The target was a heavy metal transport/detoxification protein from Thermincola, or possibly a single domain of it. The site lay along one face of a helix and the exposed edge of a neighbouring β-strand, and the binder was a nanobody (VHH) of 125 residues.

Target sequence: MCECCANHAKKHEDHIHVQGVNCGHCVNAIEKALADMPGINGLEHLAEANQLKISFDARLVDVAKLTEIITGLGYNVA

Starting nanobody: QVQLVESGGGLVQAGGSLRLSCAASGRTDSINSMGWFRQAPGKEREFVAAISWSSGITYYADSVKGRFTISRDNAKNTVYLQMNSLKPEDTAVYYCAALPKNRILSRTDEYYDYWGQGTQVTVSS

Co-folded model of the target and the binder:
């Protein structure tokens, strides 16, 4: 039934954590790389952990592709 | 404590333009990106545009790209939404919202901690 698939109960939201994010320039570079990617729902700097939490719709975002973008910028994904 | 006050809403003919403003006051050093959401009658509130406070990077919903422009005036803690080529489907209450300092971007209203009262925009055909 298409109607049951349309409920907003959702959410295929998932998260990854980018390591070594300890400055504003690091955050800006990642922000710019992801600015036009569909399915990215949020970016949150966890400053205490030096991490950037990336929230995304798992139905729209290929995690392997997302990880490749992040590692291509020089960061590790946990 | 952060307060957001919208202004600039109103009635406009299709094809026309409006400029919305949102002034932030209070503990403005505790917020980051600011943006706009809108809610039409009978619909869910949807993302319109946002601007990162630190980087100046702008974000838009697909439905408004090329027609709306978000900008900021850091000296006044104010963001603007210039709405051009308005269509009847742009009719909605427009809300200003702000992210807390640790959140850089969100297209999801649940992440925004600070909200204005909303301003009505009505586009007649």
């Amino acid at each position: 039934m298409c109607e049951c698939c349309a409920n907003h109960a959702k959410k295929h939201e998932d998260h990854i954590h980018v390591q070594g994010v300890n400055c504003g320039h690091c955050v800006n570079a990642i922000e710019k790389a992801l600015a036009d990617m569909p399915g990215i729902n949020g970016l949150e700097h966890l400053a205490e952990a030096n991490q950037l939490k990336i929230s995304f719709d798992a139905r729209l975002v290929d995690v392997a592709k997302l990880t490749e973008i992040i590692t291509g910028l020089g960061y590790n994904v946990a | 404590q952060v307060q957001l006050v919208e202004s600039g809403g109103g009635l406009v003919q299709a094809g026309g333009s409006l400029r919305l403003s949102c002034a932030a006051s209070g503990r403005t050093d505790s917020i980051n990106s600011m943006g706009w959401f809108r809610q039409a009658p009978g619909k869910e509130r949807e993302f319109v545009a946002a601007i990162s406070w630190s980087s100046g990077i702008t974000y838009y919903a697909d439905s408004v790209k090329g027609r709306f422009t978000i900008s900021r005036d850091n000296a006044k803690n104010t963001v603007y939404l210039q709405m051009n080529s308005l269509k009847p489907e742009d009719t909605a209450v427009y809300y200003c919202a702000a992210l807390p300092k640790n959140r850089i971007l969100s297209r999801t209203d649940e992440y925004y901690d600070y909200w204005g009262q909303g301003t009505q925009v009505t586009v007649s055909s």

Nothing was measured in the lab: every structure was predicted, and every effect was judged from the computed interface. Numbering runs sequentially along each chain and follows no antibody scheme.

In the starting model, the nanobody's CDR2 sat on the helix, with S55, I57 and Y59 gathered around target E31. CDR3 ran alongside the strand, pairing its backbone with target N41, L43 and H45. All substitutions were in the nanobody, and each variant was built on and compared with the baseline, the best design up to that point.

Swapping in I57S+R107S left the nanobody a weaker predicted binder. I57 had rested against target E31, K32 and A35, while R107 had made a main-chain hydrogen bond to target N41. The variant could not be placed on the target with confidence. Serine can offer the same backbone bond but little of isoleucine's nonpolar surface, so lost helix contact was a plausible cause, though the substitutions were not separated.

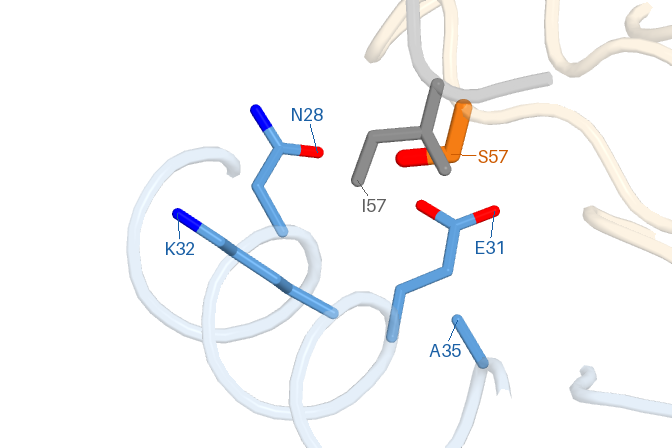
I57S beside target N28, E31, K32 and A35, with the old side chain in gray, the new one in orange and target residues in blue. Here and below, any dashes link polar atoms that lie close in one sampled model; the discussion ignores those that don't recur across predictions.

With I57W+R103Y set against the baseline, the predicted advantage went to the baseline. Aromatic rings replaced both the isoleucine on the helix and the CDR3 arginine lying against target E44, and no reliable binding mode emerged. Tryptophan may have been too bulky there, or the positive charge near the glutamate may have been missed.

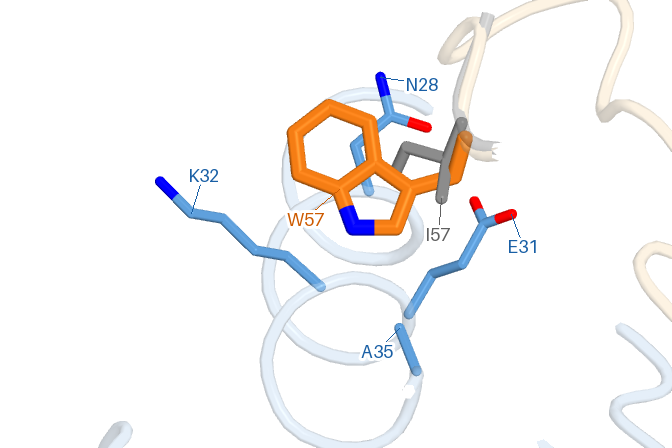
I57W with target helix residues N28, E31, K32 and A35.

Next came Y59F+T108Q, which was modelled as a looser binder than the baseline. Y59 had hydrogen-bonded to target E31 and leaned on it and on A35, whereas T108 in CDR3 only grazed target N41. The new contacts were uncertain, but phenylalanine has no hydroxyl to donate to a carboxylate, which could account for part of the loss.

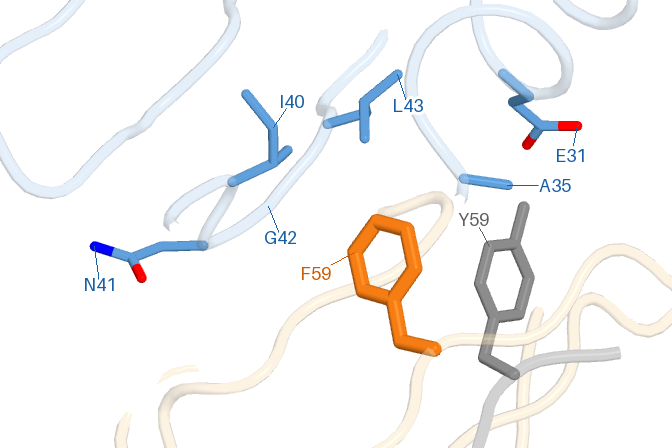
Y59F among target E31, A35 and I40 through L43.

N102G on its own was likely detrimental to binding. In CDR3, N102 had hydrogen-bonded to target E44 and paired its backbone with target H45. The glycine variant gave no dependable complex. Removing the amide and making the loop more flexible might each have weakened this design's hold on the strand.

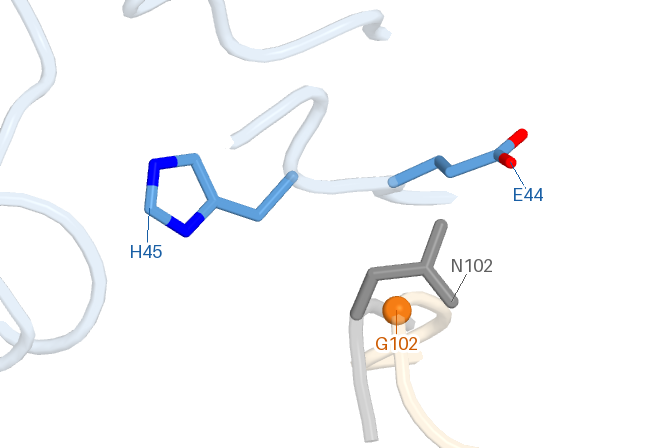
N102G next to target E44 and H45.

In terms of predicted binding, I57V was a step backward. Valine is just one carbon short of the isoleucine that had covered target E31, K32 and A35, yet the nanobody's placement became uncertain. This suggested that the starting interface had little helix contact to spare.

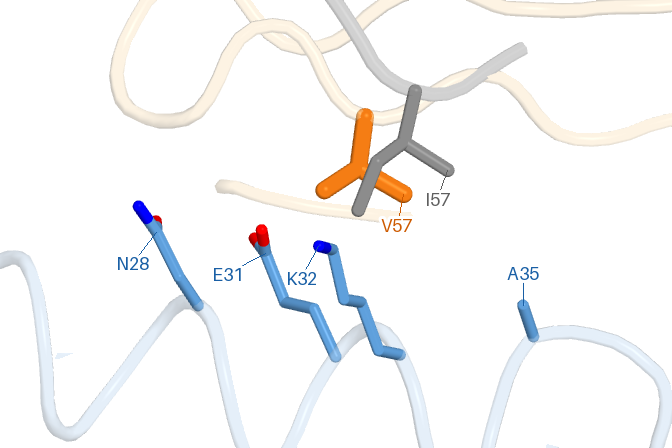
I57V facing target N28, E31, K32 and A35.

Introducing S52Y+Y59N made for weaker computed binding. S52 in CDR2 had only brushed target E31, while Y59 had given that glutamate a hydrogen bond and a ring to lie against. With no trustworthy geometry for the variant, one could only infer that tyrosine crowded position 52, or that asparagine at 59 fell short of the helix.

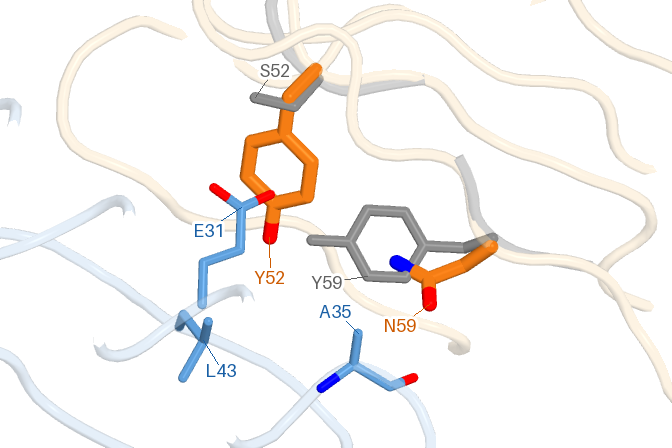
S52Y+Y59N laid onto the earlier design's pose, with target E31, A35 and L43.

Between S55I+N102S and the baseline, the prediction favored the baseline. S55 had hydrogen-bonded to target E31 and N102 to target E44, so polar contacts were altered in both loops, and the variant found no convincing fit. An isoleucine side chain cannot donate a hydrogen bond, and serine has less reach than asparagine. Either could have mattered.

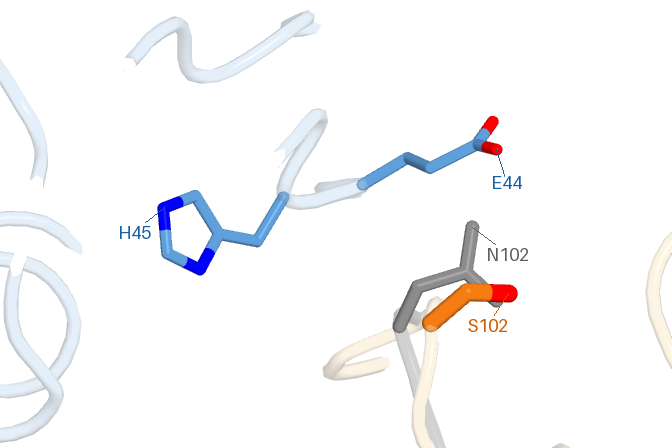
N102S alongside target E44 and H45.

The next substitution was L105Y, and the result was a tighter predicted binder. The CDR3 leucine had lain against target L43 and paired with its backbone. Tyrosine kept the pairing, laid its ring over target N41 and G42, and hydrogen-bonded to the backbone of target I40. Nanobody R107 also settled against target N41. A glycine leaves the main chain exposed, which probably suited a flat ring with a polar tip. L105Y was carried forward into the baseline.

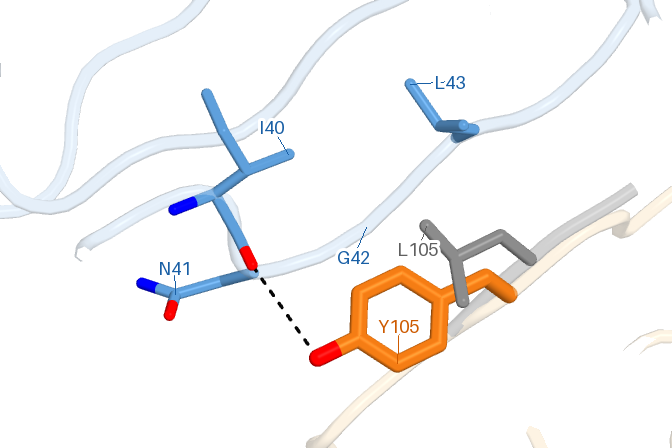
L105Y with target I40, N41, G42 and L43.

Relative to this new baseline, S55D was predicted to be severely detrimental to binding. The serine sat beside target E31 and had hydrogen-bonded to it in the starting model. Aspartate would put a second carboxylate there, so charge repulsion was the natural reading, although the variant's structure was too uncertain to show it.

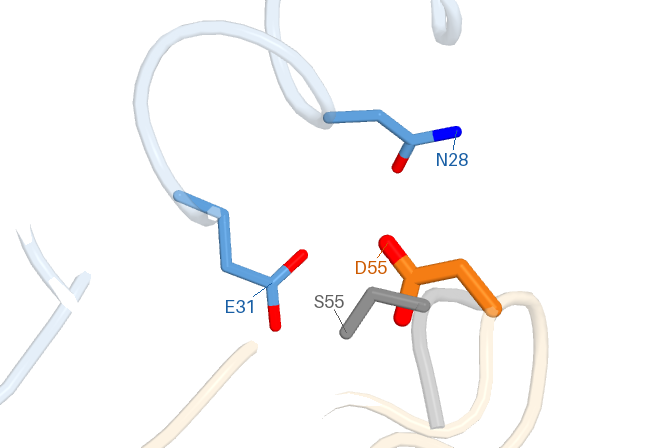
S55D near target N28 and E31.

For modelled binding, I57T+Y59F was a step back from the baseline. T57 stayed against target E31 and K32 and gained a hydrogen bond to E31, but lost the isoleucine's contact with A35. F59 touched target A35 while giving up the tyrosine's hydrogen bond and contact with E31. Elsewhere, nanobody S55 met target N28, and Y105 met target L43. These gains apparently did not cover the losses, and a donor at 57 seemed no replacement for one at 59.

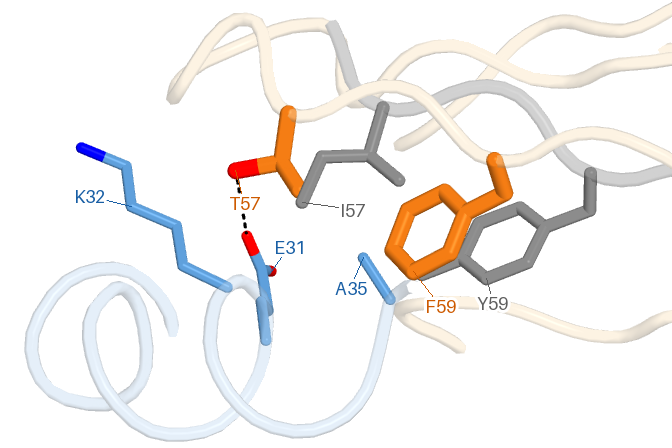
I57T+Y59F against target E31, K32 and A35.

Swapping in S52N+N102G made the nanobody a far stronger predicted binder. In this baseline S52 already hydrogen-bonded to target E31, and the longer asparagine kept that bond while fitting closely against the glutamate. G102 retained the backbone pairing with target H45 but lost the bond to E44. The interface also shifted more widely: I57 reached target N28, and Y59 reached target A35 and L43. Meanwhile, a hydrogen bond from S54 to target N28 and a salt bridge from R103 to target E44 disappeared.

N102G alone had hurt the starting design, so a better fit around N52 was an attractive explanation. However, S52N was never tried alone, and glycine may have behaved differently with N52 and Y105 present. Both substitutions joined the baseline.

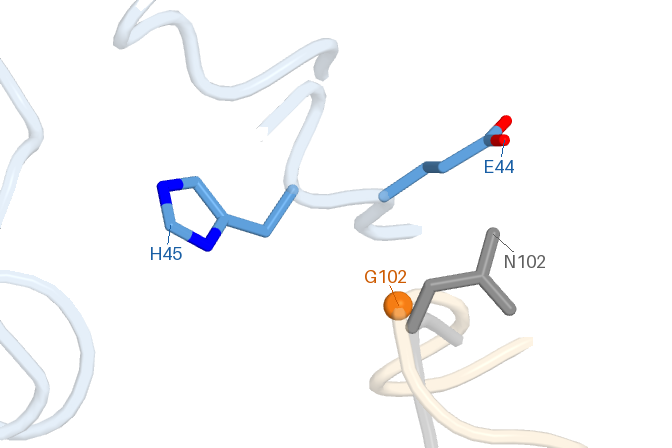
N102G at target strand residues E44 and H45.

Comparing Y59R+Y105M with the baseline gave the baseline a large predicted advantage. Y59 had spanned target E31, A35 and L43, and Y105 had covered target I40 through L43 while bonding to the I40 backbone. No credible complex was obtained. Two flexible chains presumably could not reproduce the broad, rigid surfaces of the rings, even though arginine can in principle pair with glutamate.

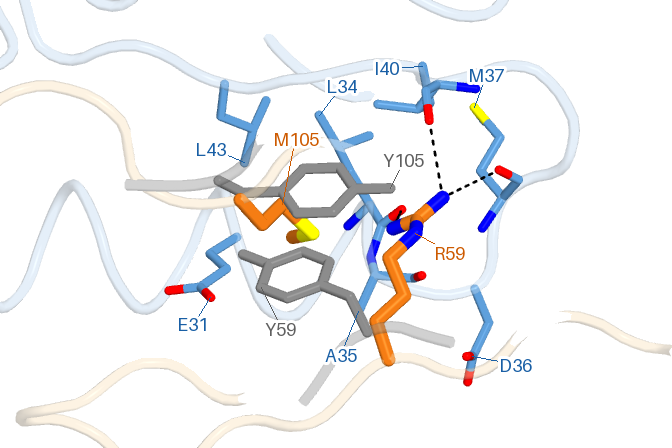
Y59R+Y105M amid target residues including E31, L34, A35, I40 and L43.

Then came S55R+Y105N, computed to be a much looser binder. By now S55 made only glancing contact with target N28 and E31, whereas Y105 lay extensively along the strand. The variant's position was unresolved. Asparagine was probably too small to stand in for the ring, and arginine may also have been hard to accommodate beside the helix.

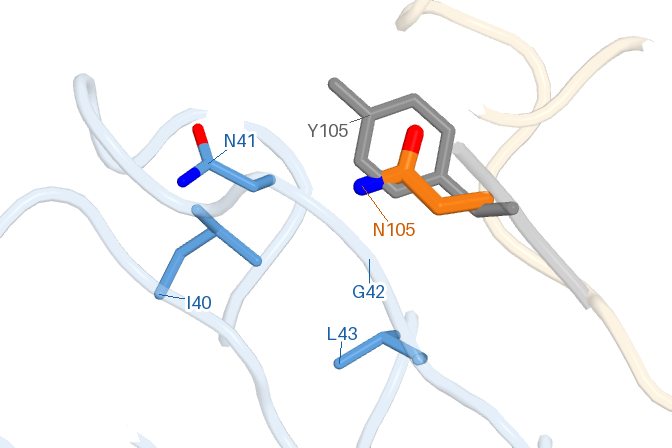
Y105N beside target I40, N41, G42 and L43.

I57V+Y105R was likely very harmful to binding. It shortened the side chain touching target N28, E31 and K32, and exchanged the ring over target N41 and G42 for a long, charged chain. The new contacts could not be assigned reliably. Losing the tyrosine was a reasonable suspect, but I57V had been unfavorable by itself earlier and could have contributed.

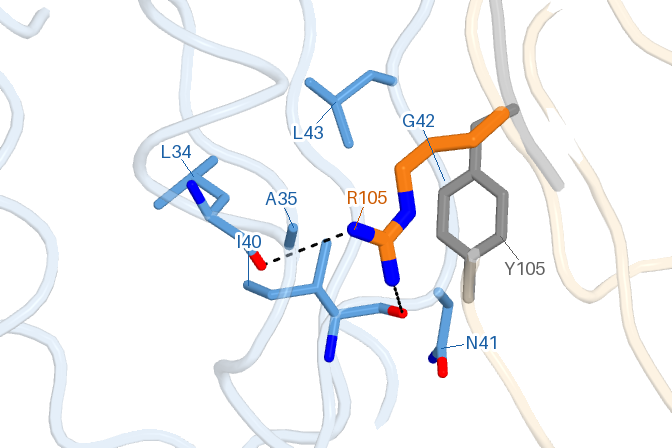
Y105R with target L34, A35 and I40 through L43.

In terms of expected binding, I57V+Y59W was an improvement over the baseline. V57 held on to target E31 and K32 but let go of N28, which nanobody S55 now contacted. W59 preserved the tyrosine's hydrogen bond to target E31 and its contacts with E31, A35 and L43, and extended to target L34 and I40. The indole offers an NH donor on a larger nonpolar surface, which seemed well matched to the patch between helix and strand. It may have compensated for the smaller valine, or used the room that valine left. The pair was carried forward together.

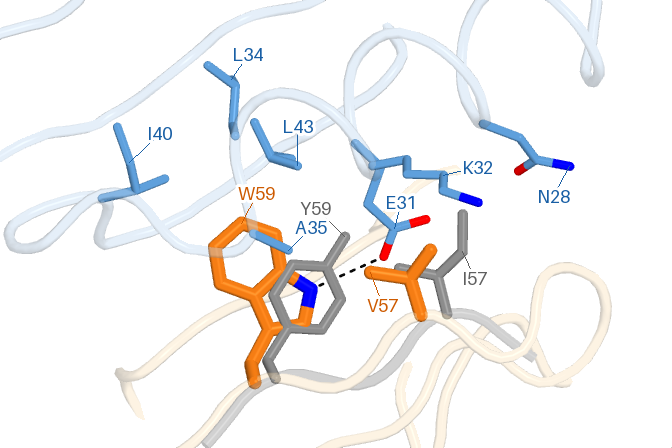
I57V+Y59W among target N28, E31, K32, L34, A35, I40 and L43.

Putting in G102L+I104M left a far weaker predicted binder. L102 kept the backbone bond to target H45 and added contact with target A47. In the middle of CDR3, I104 had nestled against target V27, E31 and L43 and paired with the L43 backbone. Methionine did all of this and also reached target E44 and H45. R103 regained its salt bridge to target E44, while S55 lost touch with target N28 and Y105 no longer leaned on target L43. These contacts did not explain so large a drop, though loop strain or methionine's flexibility might have played a part.

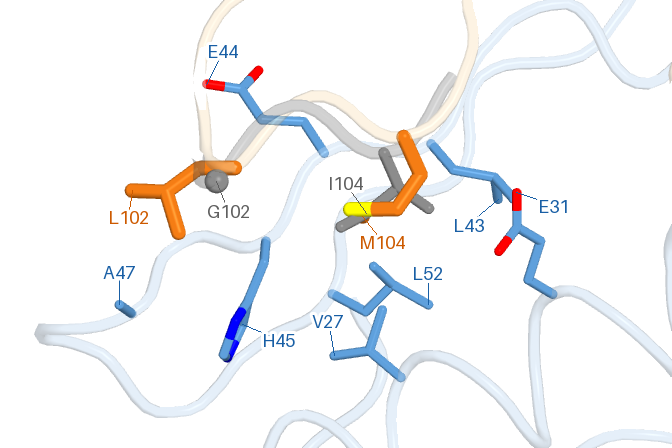
G102L+I104M with target V27, E31, L43, E44, H45 and A47.

The best design overall was therefore S52N+I57V+Y59W+N102G+L105Y. It was predicted to bind far better than the starting nanobody, and its interface was modelled with confidence.

Final nanobody: QVQLVESGGGLVQAGGSLRLSCAASGRTDSINSMGWFRQAPGKEREFVAAINWSSGVTWYADSVKGRFTISRDNAKNTVYLQMNSLKPEDTAVYYCAALPKGRIYSRTDEYYDYWGQGTQVTVSS

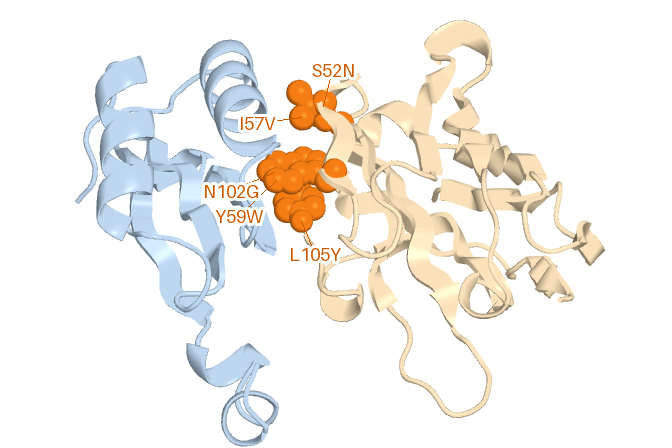
The whole final complex, with the target in pale blue, the nanobody in pale orange and side chains that differ from the start as orange spheres.

On the helix, the predictions favored a binder that surrounded target E31 with neutral hydrogen-bond donors, here N52, S55 and W59. Position 59 did best as a large aromatic that could both donate to the glutamate and cover the nonpolar patch of target L34, A35, I40 and L43. Position 57 suited a branched aliphatic side chain against target E31 and K32, with valine succeeding only alongside W59.

Along the strand, they favored a CDR3 whose backbone paired with target N41, L43 and H45. That loop carried I104 against target V27, E31 and L43, with R103 beside target E44 and R107 beside target N41. Its tyrosine at 105, the one substitution that helped in isolation, lay over target G42 and bonded to the I40 backbone. Glycine at 102 was favored only in the company of N52 and Y105.

The predictions argued most directly against a negative charge at binder position 55. On the less certain evidence of paired substitutions, they also disfavored removing the ring or the donor at 59, putting a polar or very bulky residue at 57, giving up the tyrosine at 105, and combining leucine at 102 with methionine at 104.